Side-chain swaps in a minibinder against a Desulfovibrio carrier domain

A phenylalanine on a loop is the only aromatic residue in this site on a carrier domain-containing protein from Desulfovibrio. The rest of the site is largely helical and mixes small and aliphatic side chains with acidic ones. The structures and binding outcomes described here all came from computation, and none was measured.

Target sequence: MRYDEISLKVREIVAHLFERDAATLSDDTLLMQDLPCESIDLLEVGVQLGATFHIFVDEERAFLRSLRYQLASAPDAAAFLREHYGHLDEARRQQLAAYYTDADGMALQSPLTLGDIAHWVEQALAATRQDA

Starting binder, 63 residues: SHLVFKDAAQRAEFEYILDRFLHRVRQIVRWVRKNGNVERGLRILRYLFKEFVDQVEDLLRRR

This is the structural model for those sequences.
Amino acid sequence: MRYDEISLKVREIVAHLFERDAATLSDDTLLMQDLPCESIDLLEVGVQLGATFHIFVDEERAFLRSLRYQLASAPDAAAFLREHYGHLDEARRQQLAAYYTDADGMALQSPLTLGDIAHWVEQALAATRQDA
Amino acid sequence: SHLVFKDAAQRAEFEYILDRFLHRVRQIVRWVRKNGNVERGLRILRYLFKEFVDQVEDLLRRR
């Protein structure tokens, strides 16, 4: 499945859940700030992704869950992101590392975007095809 | 019920699947009690049950 088809389906899932027009959403849409998404909403997105794409959704990686704590515990943030978040390109991984490295302990909102989810889904589908 | 696993790794994987499922169920129940929206809670639970059953069936097929 092509990335643009995956991205469209991800936008349609979220648009339906939040009663929005999918045309107003993009890969840059911030789930926690722009919708805004609550934890129950993100859980429902995860189940809908699994149903739509017929995959097991690893919410830790797909939704950047606990990424702040993972990076705080990693001696080399860049190496950790390359190993565990390879579905994201280098520019995005650098952006995430900078975002969480500069955190001072105040409540930070998750920087999760629809594009992050779509890239995770693309990687998950490619792995499923490889096993077929 | 099949509680006998072929090895410790298969058992650990089952415990992970089960713990994840139960954690999500608890999250939904807490949310429903606070918000009163039983219909949404049930919709999500139906998908979670199907996912759980599919994961366990897949695990057992790899025996």
């Amino acid at each position: 499945m092509r990335y643009d088809e995956i991205s469209l389906k991800v936008r349609e899932i979220v648009a339906h859940l939040f009663e929005r027009d999918a045309a107003t959403l993009s890969d840059d849409t911030l789930l926690m700030q722009d919708l805004p998404c609550e934890s129950i909403d993100l859980l429902e997105v995860g189940v809908q992704l699994g149903a739509t794409f017929h995959i097991f959704v690893d919410e830790e990686r797909a939704f950047l869950r606990s990424l702040r704590y993972q990076l705080a515990s990693a001696p080399d943030a860049a190496a950790f992101l390359r190993e565990h978040y390879g579905h994201l390109d280098e520019a995005r991984r650098q952006q995430l590392a900078a975002y969480y490295t500069d955190a001072d302990g105040m409540a930070l909102q998750s920087p999760l975007t629809l594009g992050d989810i779509a890239h995770w889904v693309e990687q998950a589908l490619a792995a499923t095809r490889q096993d077929a | 019920s099949h509680l006998v696993f072929k090895d410790a790794a298969q058992r650990a994987e089952f415990e992970y699947i089960l713990d994840r499922f139960l954690h999500r169920v608890r999250q939904i129940v807490r949310w429903v009690r606070k918000n009163g929206n039983v219909e949404r809670g049930l919709r999500i639970l139906r998908y979670l049950f199907k996912e759980f059953v599919d994961q366990v069936e897949d695990l057992l097929r790899r025996r």

The binder met the site with two helices. On helix 1, R20 lay against target F56, hydrogen-bonded to the backbone of V57 and formed a salt bridge with E59. Binder R24 also paired with E59 and, with Q27 and I28, contacted target L43, while binder W31 covered target I40.

On helix 2, binder R40 formed salt bridges with target D41 and E44, and binder R43 with E44. Binder I44 rested on target I40 and E44, binder Y47 on target V47 and A51, binder L48 on target V47, and binder Q55 on target F56.

Every swap below is in the binder. Each variant was built on and compared with the template, meaning the best design up to that point.

R40->K + L48->F made the modelled interaction much weaker. No reliable bound structure emerged, so the new contacts are unknown. Lysine kept the charge but may not have spanned target D41 and E44 as arginine's broad guanidinium group did. Phenylalanine may also have been too bulky against target V47.

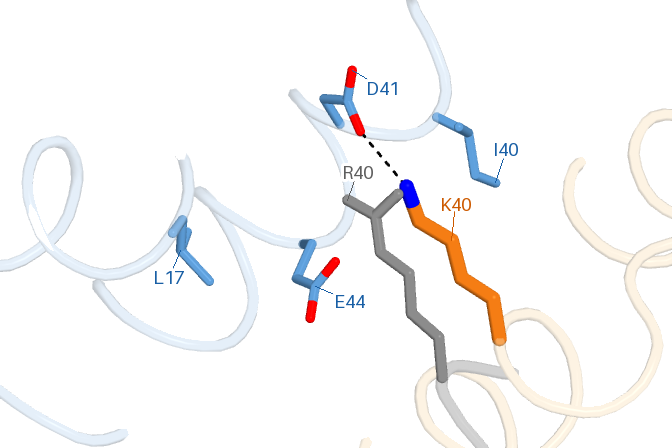
R40->K near target I40, D41 and E44, with the old side chain in gray, the new one in orange and target residues in blue. Dashes in these pictures mark polar contacts in a single prediction; the text follows the consensus of the predictions, so the two can differ.

R40->L + R43->I gave a large predicted loss, with no trustworthy placement on the target. Both arginines had paired with the target's acidic patch at D41 and E44. Hydrocarbon side chains cannot form salt bridges and probably left those carboxylates without partners.

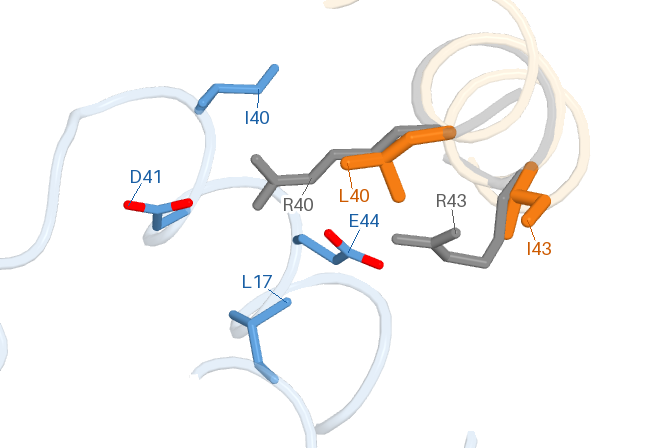
R40->L + R43->I, laid onto the template's pose, near target I40, D41 and E44.

R24->E + Q27->P was expected to hurt, and its binding position was uncertain. Glutamate put a negative charge where arginine had paired with target E59. Proline, which lacks a backbone amide hydrogen, may have bent helix 1 where it met target L43.

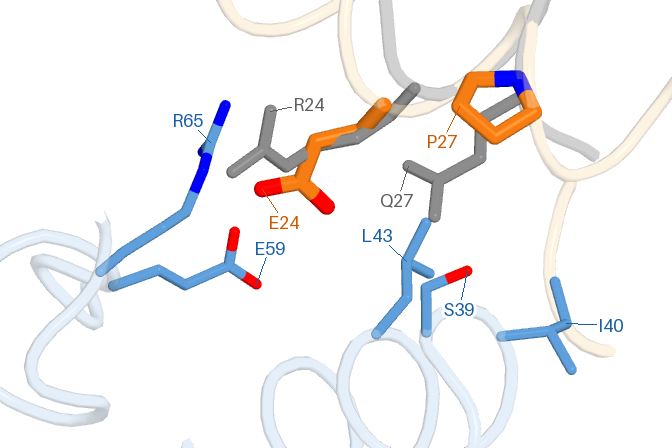
R24->E + Q27->P, laid onto the template's pose, near target L43 and E59.

With R24->A + Y47->K, the modelled interaction got weaker. The complex was too uncertain to read contacts from. Alanine could not replace the salt bridge to target E59, and lysine brought a charge to where the tyrosine ring had covered the nonpolar target V47 and A51.

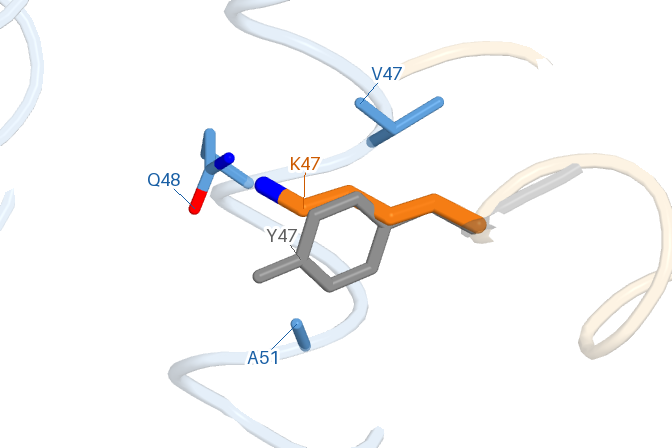
Y47->K, laid onto the template's pose, near target V47, Q48 and A51.

H23->R + I28->W was a predicted loss, again without a dependable structure. Binder H23 had made no lasting contact, whereas I28 had sat against target L43. The much larger tryptophan may have crowded that spot, although the two swaps were not tested apart.

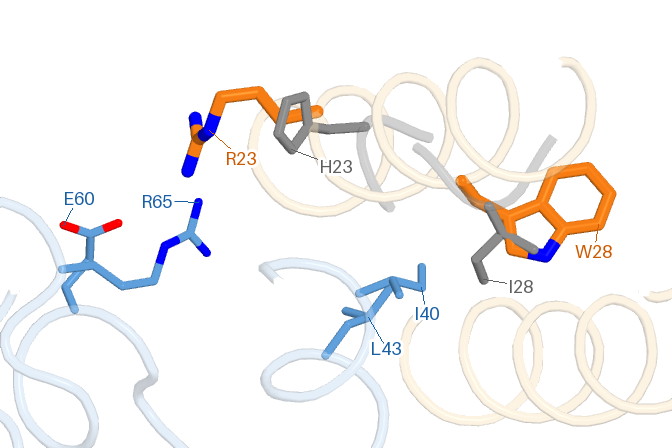
H23->R + I28->W near target I40, L43, E60 and R65.

R40->A + R43->L was expected to hurt badly. The binder found no convincing position. As in the earlier double swap here, both positive charges facing target D41 and E44 were gone, so the likely problem was the missing charge pairing more than the shape of the replacements.

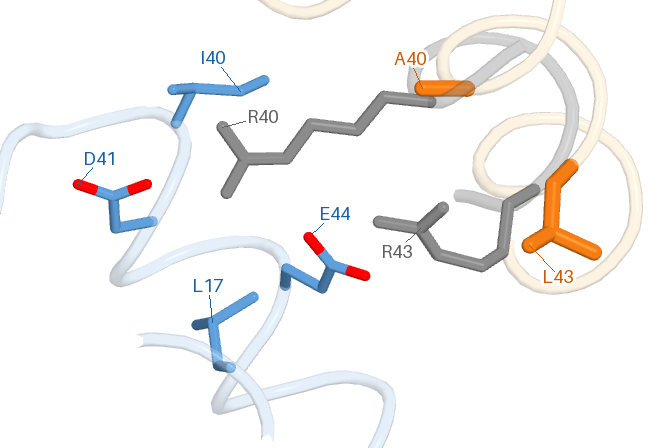
R40->A + R43->L, laid onto the template's pose, near target I40, D41 and E44.

W31->Y + L42->A made the modelled interaction stronger, and both swaps entered the template. Tyrosine covered target I40 as tryptophan had, and position 42 had no regular target contact before or after. Binder R40 now also leaned on target I40, and binder Y47 gained a hydrogen bond to the backbone of target A51. The smaller ring may have let the helices settle differently, but the alanine could have contributed indirectly.

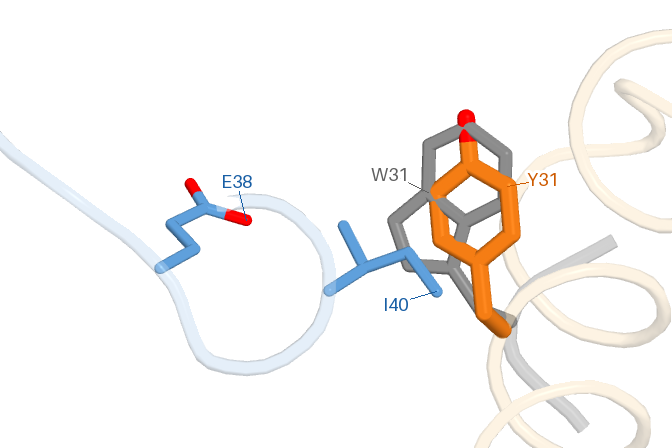
W31->Y near target E38 and I40.

R40->M + E51->D brought a large predicted loss and no well-defined complex. Methionine is long enough to mimic arginine's stalk against target I40, but has no charge for D41 and E44. Binder E51 had contacted target F56 in this template, and the shorter aspartate may have fallen short of it.

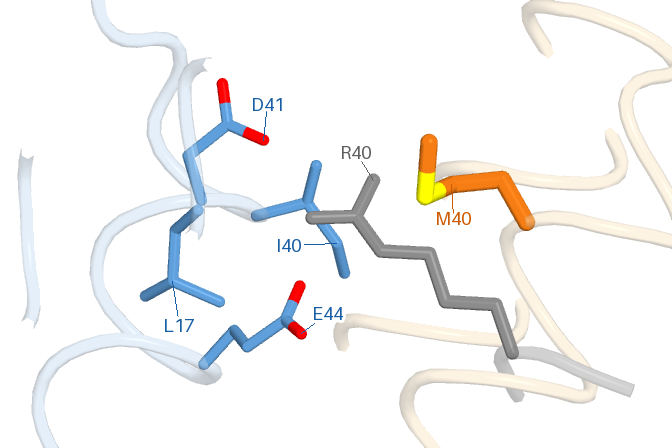
R40->M near target I40, D41 and E44.

Y47->L + L48->V was a predicted gain and became the template. Binder Y47 had covered target V47 and A51 and hydrogen-bonded to the A51 backbone, while the new leucine only grazed target V47 and Q48. At position 48, firm contact with target L43 and V47 became a light touch.

Elsewhere, binder Y16 gained contact with target F56 and binder Q27 with target L43. Binder I28 and I44 came away from that leucine, and binder E51 from F56. These contacts do not readily explain the gain, though smaller side chains may have allowed a better seating overall.

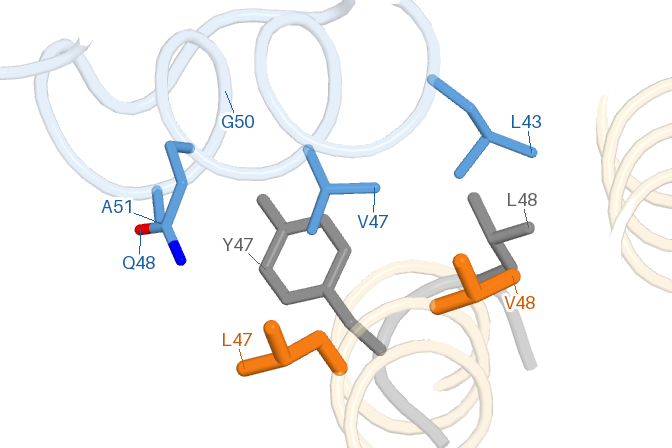
Y47->L + L48->V near target L43, V47, Q48 and A51.

The modelled interaction weakened with R24->E + V48->I. Glutamate still lay against target L43, but the salt bridge to E59 gave way to two negative charges close together, the most plausible cause. The isoleucine only brushed target V47. Binder I44 regained target L43, while binder Y16 lost target F56.

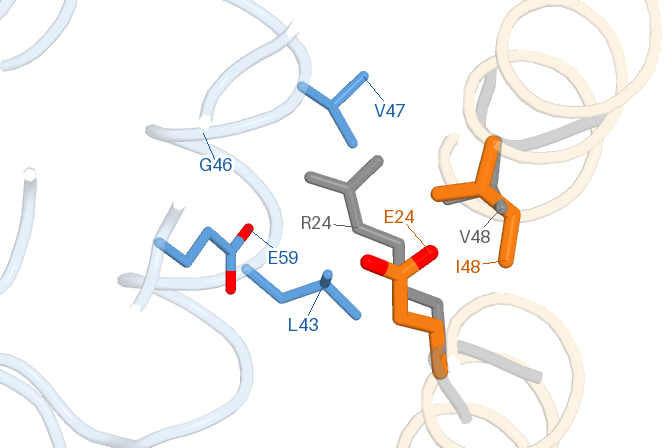
R24->E + V48->I near target L43, V47 and E59.

R20->V + L47->V made the modelled interaction far weaker. Binder R20 had engaged target F56, the V57 backbone and E59, and the short, nonpolar valine kept none of these. The valine at binder position 47 sat more firmly on target V47, and binder I17, R24 and E51 picked up target F56, V47 and A51, respectively. That extra packing apparently could not make up for what position 20 had lost.

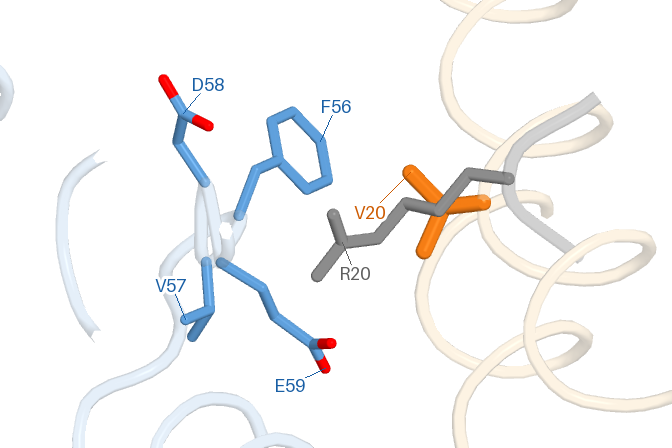
R20->V near target F56, V57 and E59.

Y16->R + R20->Q was expected to help, and the pair was carried forward. Glutamine gave up the salt bridge to target E59 but kept the contact with F56 and the hydrogen bond to the V57 backbone, suggesting that reach and a hydrogen-bond donor mattered more here than charge. Binder R16 lay on F56 as the tyrosine had, an arrangement that can allow a cation to interact with the ring. Binder I17 joined it there, and binder E51 gained target G50. Neither swap can be credited alone.

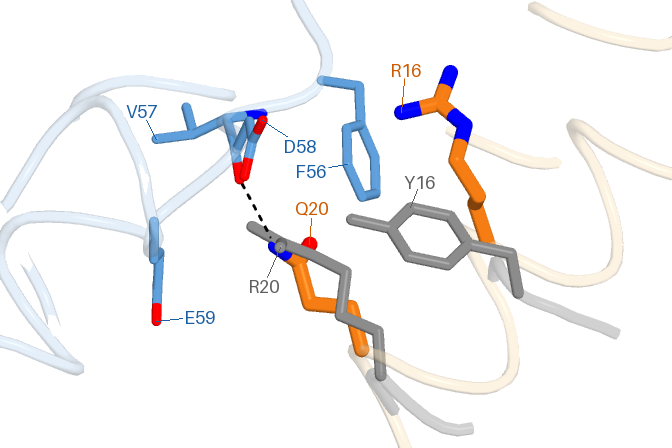
Y16->R + R20->Q near target F56, V57 and E59.

I17->R + D19->A produced a predicted loss. Arginine took over isoleucine's contact with target F56, and position 19 stayed clear of the target. Binder Q20 gained packing and a backbone hydrogen bond with target E59, and binder I28 returned to target L43, while binder E51 left target G50. The contacts offer no clear cause, although a second arginine next to R16 may have suited the ring less well than a hydrophobic side chain.

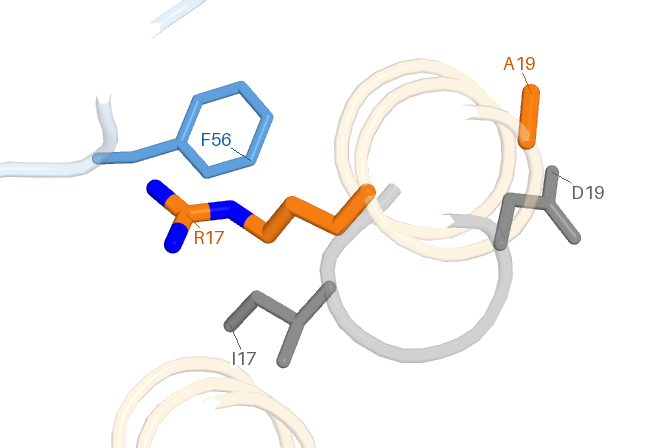
I17->R + D19->A near target F56.

R16->Y + R24->M was expected to hurt considerably. The restored tyrosine still contacted target F56. Methionine kept target L43 but lost the contact with V47 and the salt bridge to E59, and binder Q20 lost its hydrogen bond to the target V57 backbone. With arginine already gone from position 20, E59 had neither of its original partners, which may account for the size of the loss.

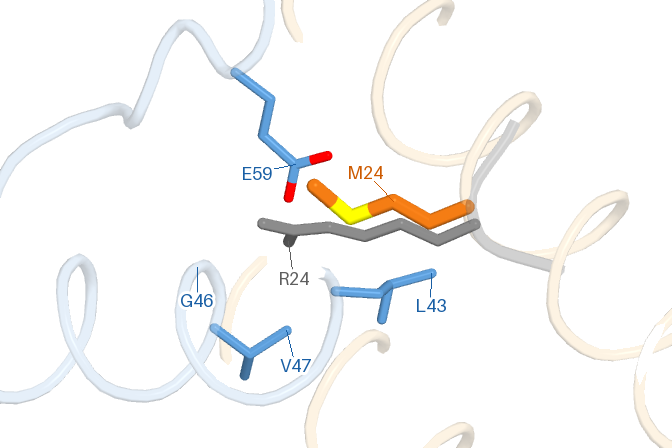
R24->M near target L43, V47 and E59.

Under I17->R + R24->Q, the modelled interaction got weaker. Glutamine touched target L43 and E59, but traded the salt bridge for a neutral hydrogen bond and lost target V47. Binder R17 lay on target F56 while R16 came off it. The shifts at binder Q20, I28 and E51 matched those in the other I17->R variant. That variant had also scored a predicted loss, so the glutamine's share is unclear.

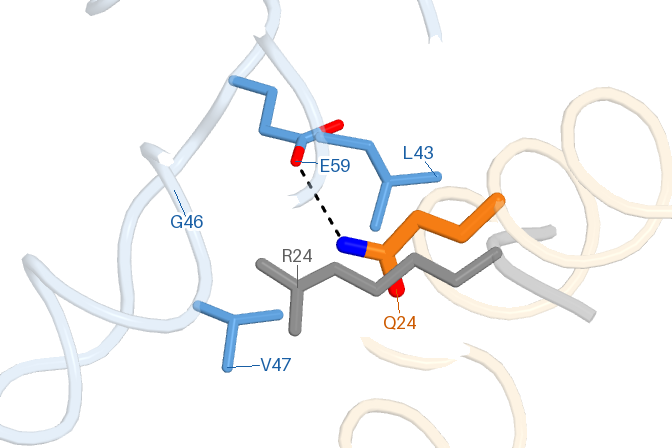
R24->Q near target L43, V47 and E59.

Q27->E + Q55->N came out as a predicted loss. The two glutamines had rested on target L43 and F56. Glutamate only skimmed target S39 and L43, and the shorter asparagine scarcely reached F56. Binder R16 and E51 also lost their target contacts, though Q20 gained target E59 and binder L47 settled onto target V47. Thinner coverage of the leucine and the ring was a likely cause.

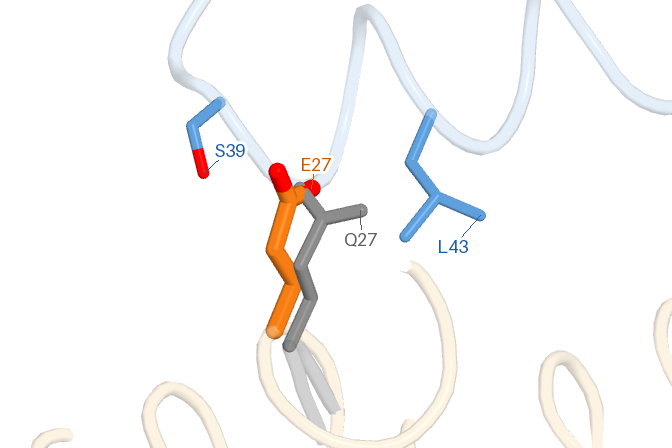
Q27->E near target S39 and L43.

The best design overall was the template carrying Y16->R + R20->Q + W31->Y + L42->A + Y47->L + L48->V. Its modelled interaction was much stronger than that of the starting binder, and its interface was predicted with confidence.

Final binder: SHLVFKDAAQRAEFERILDQFLHRVRQIVRYVRKNGNVERGARILRLVFKEFVDQVEDLLRRR

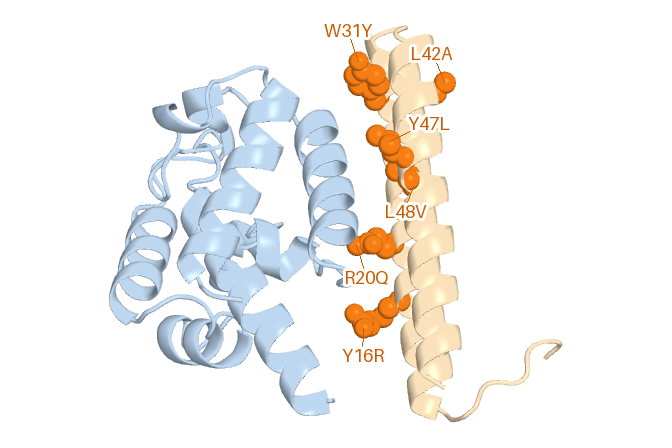
The whole final complex, with the target in pale blue, the binder in pale orange and the side chains that differ from the start as orange spheres.

For this target, the predictions favored arginines facing the acidic residues: binder R40 for target D41 and E44, binder R43 for E44, and binder R24 for target E59. Every variant that replaced one of them was a predicted loss, and a large one whenever R40 changed, even to lysine. Each also carried a second swap, so the evidence lies in the repeated pattern.

Around target F56, the predictions favored coverage by binder R16, I17, Q20 and Q55, with a long side chain at position 20 able to hydrogen-bond to the target V57 backbone. Along the target helix, they favored binder Y31 and I44 on target I40, binder R24 and Q27 on target L43, and binder R24 and E51 on target V47. Moderate aliphatic side chains sufficed at binder positions 47 and 48, where the leucine finished against target E44.

The predictions argued against neutral residues opposite target D41 and E44, an acid at binder position 24 and a short nonpolar residue at 20. More tentatively, they disfavored arginine at 17, proline or glutamate at 27, a shorter side chain at 55 and large aromatics at 28 or 48.